A phenylalanine flanked by polar neighbours marked the loop where a 74-residue helical minibinder met its target, the putative HNH nuclease YajD. All structures and effects on binding described here came from structure prediction, and none was measured in a laboratory.

Target sequence: MLKSCSYCGGIHDRKYQCPSKPKRNKQPTYIDKFRWTRAWQKKRKHINERDKYMCQVCIRELFNTQLKYNFTDIEVHHITSIAEDWNSRLDDDNLICLCSSHHKMAEVEEIPKALLYEIVEKQEKMSNR

Starting binder: SAEIAFLIGLIIASFPAENKKAREIGKKFEKKMNKELEGMSEKERERLFEKFDEISEKKRKKLFKKIVKIFEKQ

This is the structural model for those sequences.
């Protein structure tokens, strides 16, 4: 099973011990530490409220949507990942609510980033009135 | 009603599944309620979300526990 590596930015098997990864078992990464911060928790709540706790791809019935209204397994996704751009980690225009299925599709770029940014632009417009 | 179904959905979504049973209840709810939510306009969703937003976190948690208990009895 292949996975993006947050340490080197490459793609390799999950079992592969990336040379850039610390050898410590279960040690928190800098990304893990960020996600524990009050700033992230506050932003995550803000984005959930902006996106009304709904997957923004499902509500538009795109990319193999099974149910328009998906209330379970909602995650806040970084369109440009924390590893790719640390400075945008708290930017409203880089964050979107997705269900687990569409979150995975976004991670492998099956859902283009440009589409996700376009959706966020619409959501920002609606939440501000 | 569609309004009640949507508000229940928001309560479920605001408390990520802490255990497998709660997640399974949420999945069953989604499947059953999507038909009832059909035809709900974006404006109606916005109005209902404003109503949901007025509900305190403490009350949302109390409602969530009631919802889980009701669905456990099916």
């Amino acid at each position: 099973m292949l996975k993006s590596c947050s340490y080197c930015g490459g793609i390799h098997d999950r079992k592969y011990q990336c040379p850039s990864k610390p050898k410590r078992n279960k040690q928190p990464t800098y990304i893990d530490k960020f996600r524990w911060t009050r700033a992230w928790q506050k932003k995550r709540k803000h984005i959930n409220e902006r996106d009304k706790y709904m997957c923004q791809v499902c509500i538009r019935e795109l990319f193999n949507t099974q149910l328009k209204y998906n209330f379970t397994d909602i995650e806040v996704h970084h369109i440009t990942s924390i590893a790719e751009d640390w400075n945008s980690r708290l930017d409203d225009d880089n964050l979107i609510c997705l269900c687990s299925s569409h979150h995975k599709m976004a991670e492998v770029e099956e859902i283009p980033k440009a589409l996700l940014y376009e959706i966020v632009e619409k959501q920002e417009k609606m939440s501000n009135r | 009603s569609a309004e009640i179904a949507f508000l229940i959905g928001l309560i479920i979504a605001s408390f990520p599944a802490e255990n497998k049973k709660a997640r399974e209840i949420g999945k069953k709810f989604e499947k059953k309620m999507n038909k009832e939510l059909e035809g709900m306009s974006e404006k109606e969703r916005e109005r209902l979300f404003e109503k949901f937003d007025e509900i305190s976190e403490k009350k949302r948690k109390k409602l969530f526990k009631k919802i889980v208990k009701i669905f456990e009895k099916q």

That phenylalanine was the target's Phe71, in a stretch that also held Leu67, Tyr69 and Thr72. The binder's second helix lay along this loop, while its first and third helices also reached the target's Lys52, Tyr53 and Met54. Every swap was made in the template, meaning the best binder so far.

## Design 1: position 6

With leucine in place of Phe6 in helix 1, the design came out behind the starting template in the prediction. The phenylalanine had rested against target Met54, Tyr69 and Phe71, whereas leucine kept no steady contact. In this pose the smaller side chain probably could not reach that hydrophobic group.

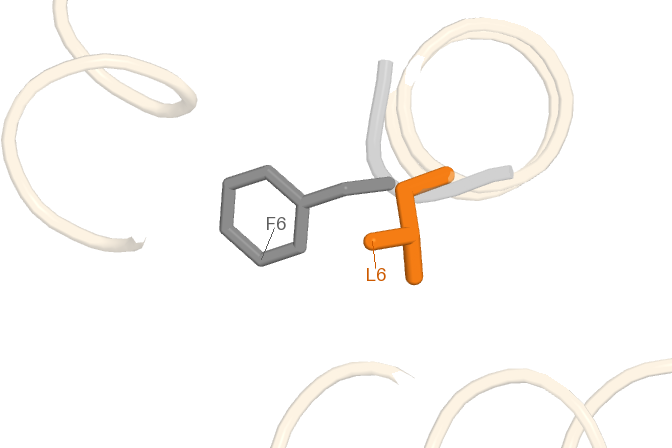
Leucine in place of Phe6, with the old binder laid onto the new pose, the old side chain gray and the new orange; target residues, blue in close-ups, were too distant to draw. Throughout, dashed lines are the polar contacts of just the one model drawn; the text goes by what most predictions agree on, which may be fewer bonds.

## Design 2: positions 10 and 46

Tyrosine in place of Leu10 and proline in place of Glu46 put the design far behind in the prediction. Leu10 in helix 1 had grazed target Lys52, Tyr53 and Phe71, and Glu46 had leaned on that same lysine. Afterwards the binder could not be placed reliably. Proline may have disrupted helix 3, or tyrosine may have crowded the interface.

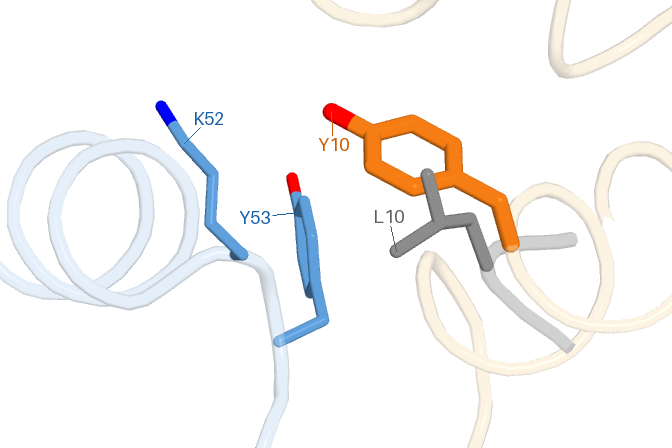
Tyrosine in place of Leu10, with target Lys52 and Tyr53.

## Design 3: position 13

Phenylalanine in place of Ala13 came out ahead in the prediction and entered the template. From helix 1, alanine had touched only target Phe71, while the ring also reached Thr72. The pose shifted, bringing binder Leu10 and Phe49 onto target Phe71 and drawing binder Phe6 away. The gain may have owed as much to this repacking as to the ring itself.

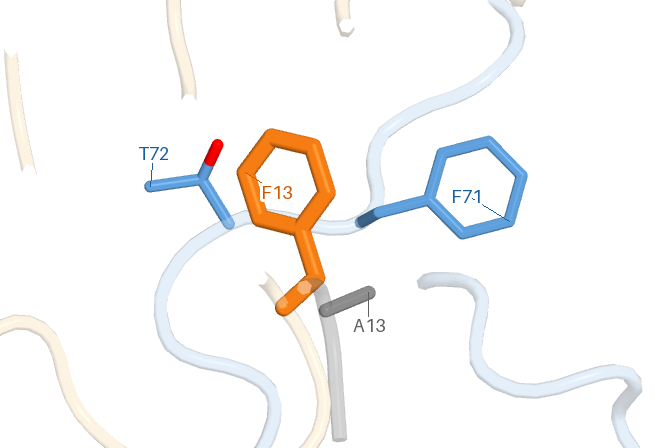
Phenylalanine in place of Ala13 beside target Phe71 and Thr72, with the old binder laid onto the new pose.

## Design 4: positions 6 and 52

Aspartate in place of Phe6, paired with isoleucine in place of Phe52, fell far behind the template. Position 6 lost its faint contact with target Phe71, position 52 in helix 3 let go of target Tyr53, and the binder moved. A charge near hydrophobic surface and the loss of an aromatic pairing were both plausible costs.

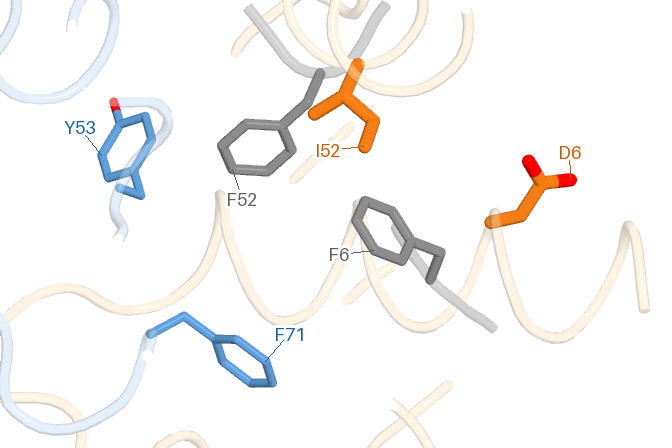
Isoleucine in place of Phe52 and aspartate in place of Phe6, with target Tyr53 and Phe71.

## Design 5: positions 33 and 37

Helix 2 received leucine in place of Met33 and phenylalanine in place of Leu37, and the prediction left it far behind. Both original residues had pressed on target Phe71, and Leu37 also on target Tyr69. No dependable arrangement of the complex emerged. Since both swaps stayed hydrophobic, side-chain shape seemed to matter at one or both positions.

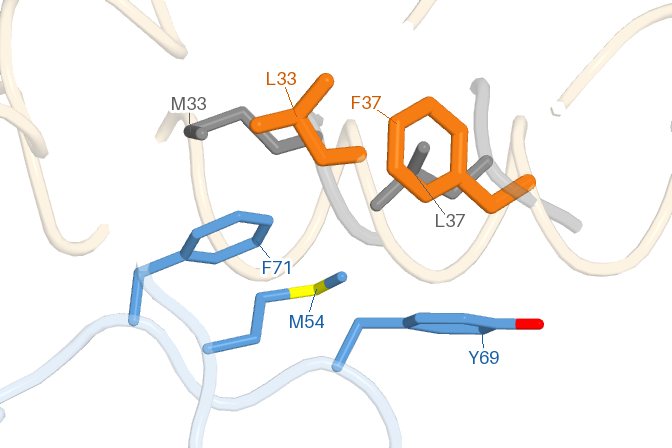
Phenylalanine in place of Leu37 and leucine in place of Met33, with target Met54, Tyr69 and Phe71.

## Design 6: position 60

Valine in place of Arg60 in helix 4 came out far behind. Arginine had only brushed target Glu49 and Tyr53. In the shifted pose, valine skimmed target Leu2, and binder Phe49 left target Phe71. Such light contacts did not explain so large a drop, although valine's poor fit to helices may have contributed.

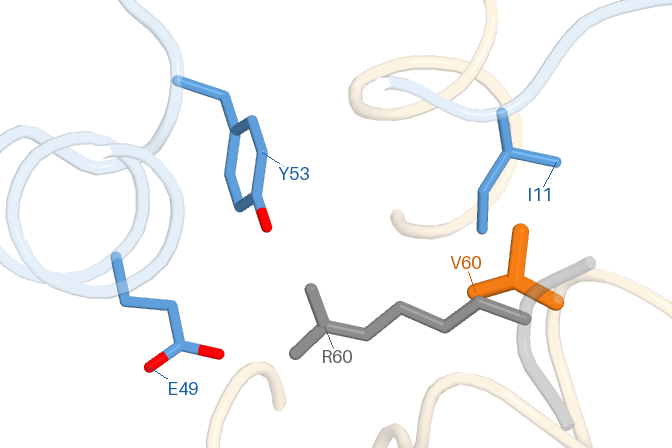
Valine in place of Arg60, with target Ile11, Glu49 and Tyr53.

## Design 7: positions 6 and 30

Leucine in place of Phe6 together with glutamine in place of Glu30 moved ahead in the prediction, and both swaps were kept. From helix 2, glutamate had touched target Leu67 and hydrogen-bonded to Thr72. In a shifted pose, glutamine retained those contacts, reached target Asn70, and bonded to the backbone of Tyr69, Phe71 and Thr72.

An amide can both donate and accept hydrogen bonds, which suits an exposed loop backbone, whereas a carboxylate only accepts them. Binder Phe6 had by now almost left the target, so leucine, which made no steady contact, had little to lose. Neither swap could be credited alone.

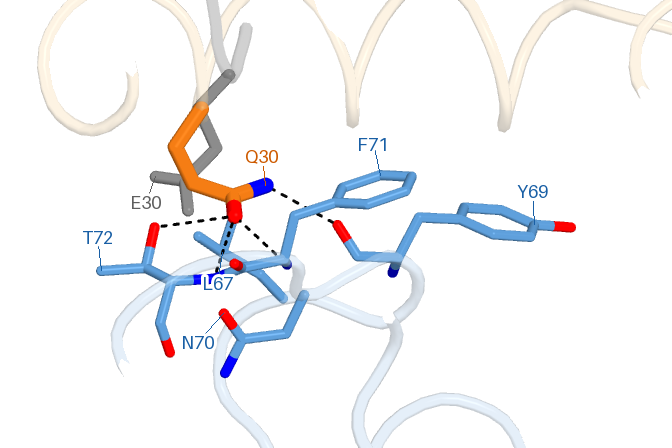
Glutamine in place of Glu30, with target Leu67, Tyr69, Asn70, Phe71 and Thr72.

## Design 8: position 16

The prediction put methionine in place of Pro16 ahead, making this design the template. Proline had made no lasting contact from helix 1, but methionine reached target Thr72. Binder Gln30 also settled against that threonine, while giving up one hydrogen bond to it. The long, flexible side chain probably helped by covering the edge of the loop, and removing proline may have eased the helix.

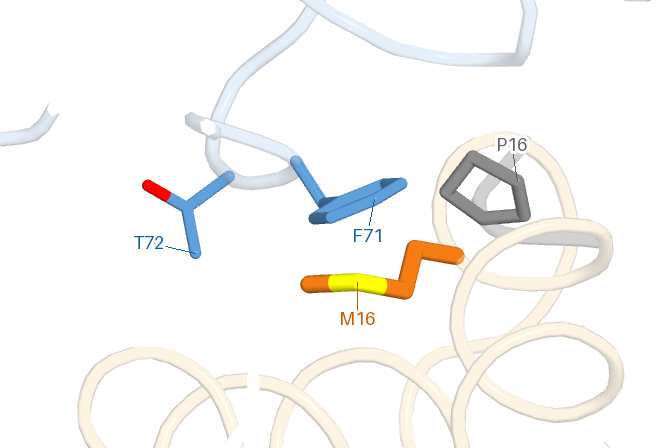
Methionine in place of Pro16, with target Phe71 and Thr72.

## Design 9: position 43

Glutamate in place of Lys43 came out about level, so the template stayed. Neither residue engaged the target from this spot in helix 3, which likely explained why reversing the charge mattered so little.

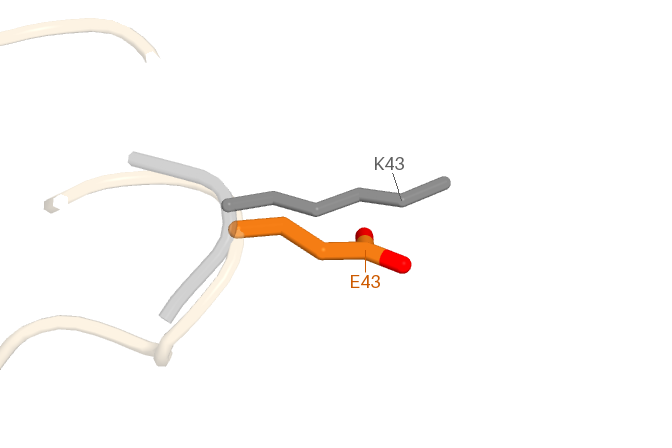
Glutamate in place of Lys43, with no target residue near enough to draw.

## Design 10: positions 27 and 30

Alanine in place of Lys27 and leucine in place of Gln30 finished roughly level in the prediction and were not kept. Position 27 in helix 2 lost only glancing contacts with target Thr72 and Asp73. Leucine gave up glutamine's backbone hydrogen bonds but lay against target Leu67, Phe71 and Thr72. That packing, or a new salt bridge from binder Arg60 to target Glu49, may have compensated.

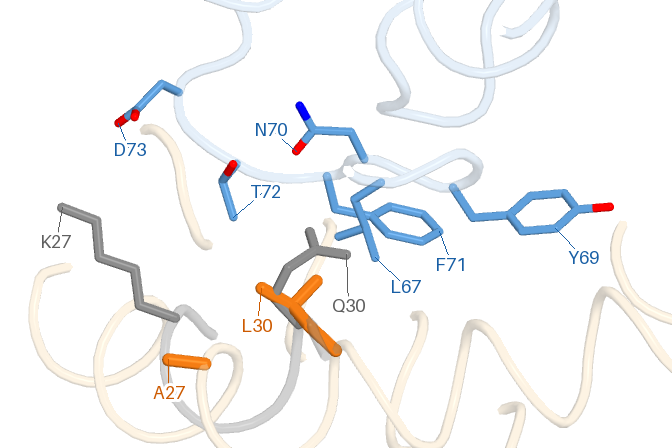
Leucine in place of Gln30 and alanine in place of Lys27, with target Leu67, Tyr69, Asn70, Phe71, Thr72 and Asp73.

## Design 11: positions 30 and 33

With histidine in place of Gln30 and tyrosine in place of Met33, the design landed far behind. Histidine touched target Leu67 and Phe71 without the former backbone bonds, and tyrosine lost methionine's contact with that phenylalanine. The binder shifted, suggesting that one or both rigid rings fitted poorly between helix 2 and the loop.

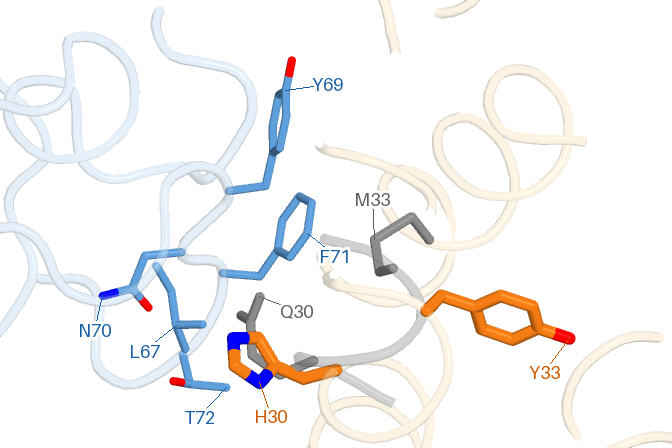
Histidine in place of Gln30 and tyrosine in place of Met33, with target Leu67, Tyr69, Asn70, Phe71 and Thr72.

## Design 12: position 14

Tyrosine in place of Ser14 in helix 1 came out far behind in the prediction. Both side chains touched target Tyr53, but binder Gln30 now lost its contact with target Asn70 and its bonds to the backbone of Tyr69 and Phe71. Extra bulk at one part of the site apparently loosened the fit at another.

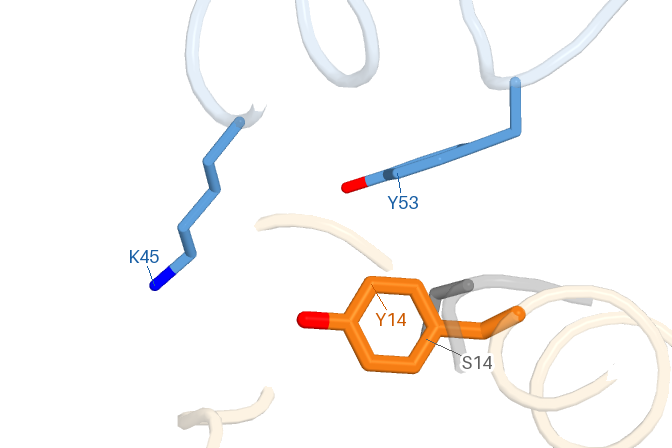
Tyrosine in place of Ser14, with target Lys45 and Tyr53.

## Design 13: positions 14 and 30

Combining tyrosine in place of Ser14 with glutamate in place of Gln30 left the design far behind the template. Tyrosine still met target Tyr53. Glutamate touched target Leu67 and bonded to Thr72, but the backbone bonds disappeared and the pose changed. Because the tyrosine alone had caused a large drop, glutamate's share was uncertain.

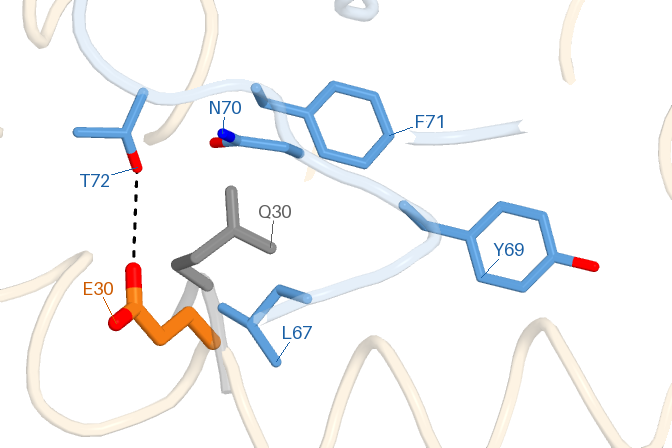
Glutamate in place of Gln30, with target Leu67, Tyr69, Asn70, Phe71 and Thr72.

## Design 14: positions 33 and 45

Asparagine in place of Met33 and serine in place of Arg45 trailed far behind in the prediction. Asparagine lost the contact with target Phe71. Serine, in helix 3, still touched target Tyr69 but lacked arginine's hydrogen bond to it, and the binder moved. Two shorter polar side chains probably covered these aromatic rings poorly.

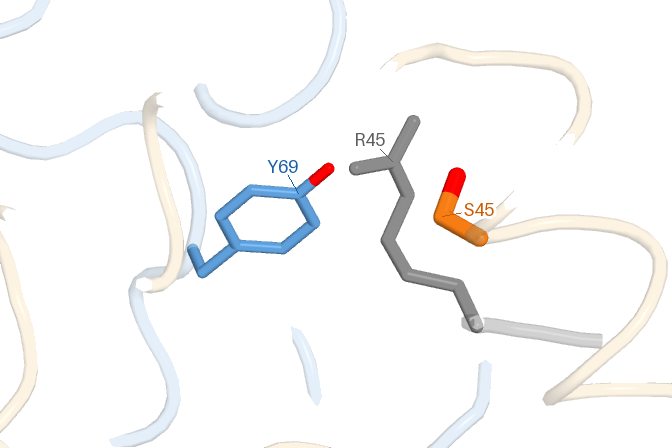
Serine in place of Arg45, with target Tyr69.

## Design 15: position 59

For glutamate in place of Lys59, the prediction was about even, and the template stood. This helix 4 position had no steady target contact before or after, consistent with a surface site that tolerated either charge.

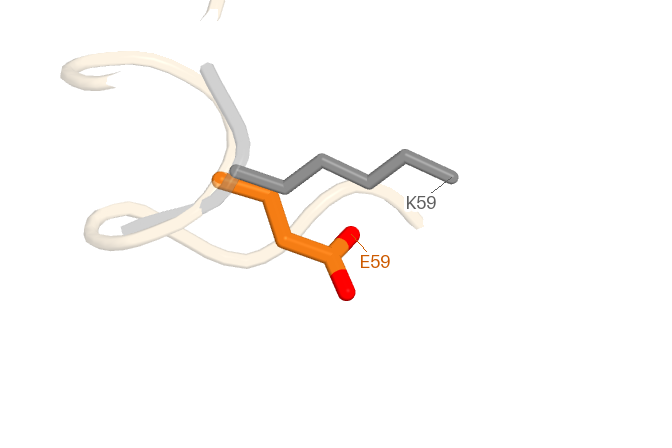
Glutamate in place of Lys59, with no target residue near enough to draw.

## Design 16: positions 30 and 45

Leucine in place of Gln30, this time with methionine in place of Arg45, came out behind. Leucine rested on target Leu67 and Phe71, and methionine on target Tyr69, but neither kept its predecessor's hydrogen bonds. Since leucine had been tolerated in design 10, losing arginine was the likelier cost, although the differing partner swaps left this unproven.

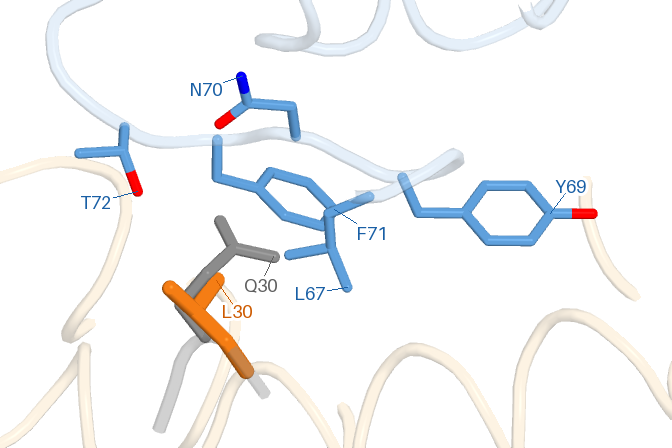
Leucine in place of Gln30, with target Leu67, Tyr69, Asn70, Phe71 and Thr72.

## Design 17: positions 13 and 38

Alanine in place of Phe13 and lysine in place of Glu38 came out ahead in the prediction, and both passed into the template. Alanine kept the contact with target Phe71 and added Tyr53. Lysine, in a binder loop, lost glutamate's contact with target Tyr69.

Binder Met16 and Gln30 closed onto target Phe71, although the glutamine gave up its bond to the backbone of target Tyr69. The ring that had helped in design 3 may have become dispensable once these two residues were present, but the lysine's contribution could not be separated out.

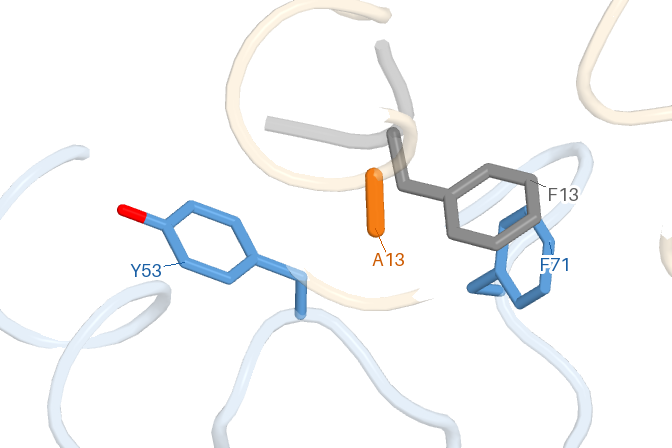
Alanine in place of Phe13, with target Tyr53 and Phe71.

## Design 18: position 34

Phenylalanine in place of Asn34 in helix 2 dropped behind in the prediction. Asparagine had touched target Leu67 and Tyr69 and hydrogen-bonded to the backbone of Lys68 and Tyr69. The ring lay against target Leu67 and Lys68, but this packing apparently did not make up for the amide's bonds.

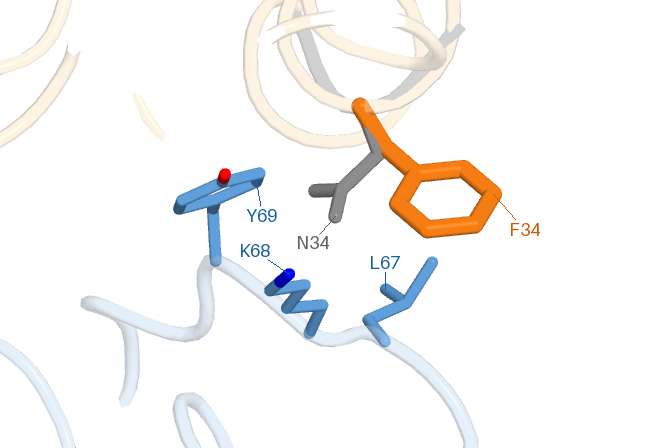
Phenylalanine in place of Asn34, with target Leu67, Lys68 and Tyr69.

## Design 19: positions 6 and 49

A design with isoleucine in place of Leu6 and serine in place of Phe49 came out far behind. Position 6 lost just a light touch on target Met54. In helix 3, phenylalanine had spanned target Lys52 and Ile59, while serine reached only the lysine. Lost hydrophobic bulk was a likely cause, though neither swap was tested alone.

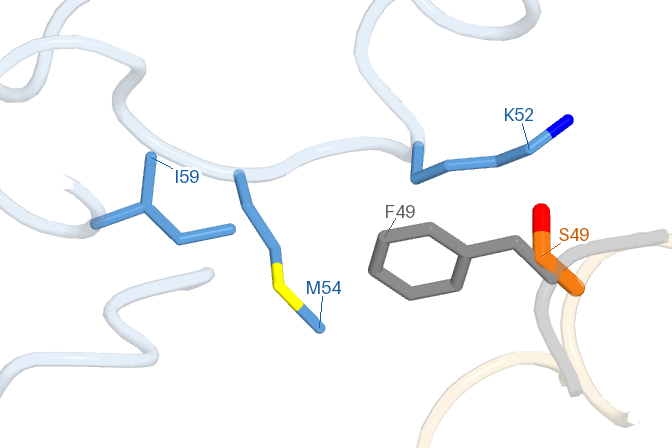
Serine in place of Phe49, with target Lys52, Met54 and Ile59.

## The final binder and what the predictions favored

Design 17 was the best overall, far ahead of the start in the prediction and with a confidently modelled interface. It carried leucine in place of Phe6, methionine in place of Pro16, glutamine in place of Glu30 and lysine in place of Glu38. Position 13 had returned to alanine.

Final binder: SAEIALLIGLIIASFMAENKKAREIGKKFQKKMNKELKGMSEKERERLFEKFDEISEKKRKKLFKKIVKIFEKQ

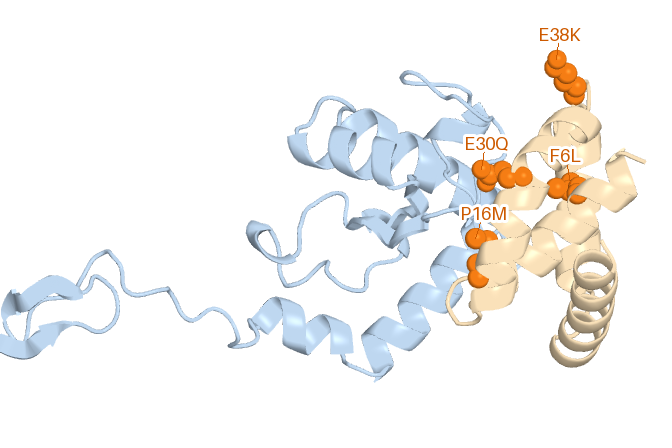
The whole final complex, with the target pale blue, the binder pale orange and side chains that differ from the start as orange spheres.

The predictions favored a binder that surrounded the target's Phe71 and Tyr69 with hydrophobic side chains while hydrogen-bonding to the backbone of their loop. Binder Met16, Met33 and Leu37 supplied the cover, helped by the long Arg45. The amides of binder Gln30 and Asn34 supplied the bonds, although leucine at position 30 held level in one pairing. The preferred size at binder position 13 appeared to depend on its neighbours.

Around the target's Lys52, Tyr53, Met54 and Ile59, the favored binder kept aromatic Phe49 and Phe52, aliphatic Leu10 and a small Ser14, with its Asp53 forming a salt bridge to target Lys52. Charge reversals at binder positions 43 and 59 made little difference.

The clearest swaps to avoid, according to the predictions, were tyrosine at binder position 14, phenylalanine at 34 and valine at 60. Paired swaps also argued, less directly, against replacing binder Met33 or Arg45, removing the rings at 49 or 52, or putting proline into helix 3.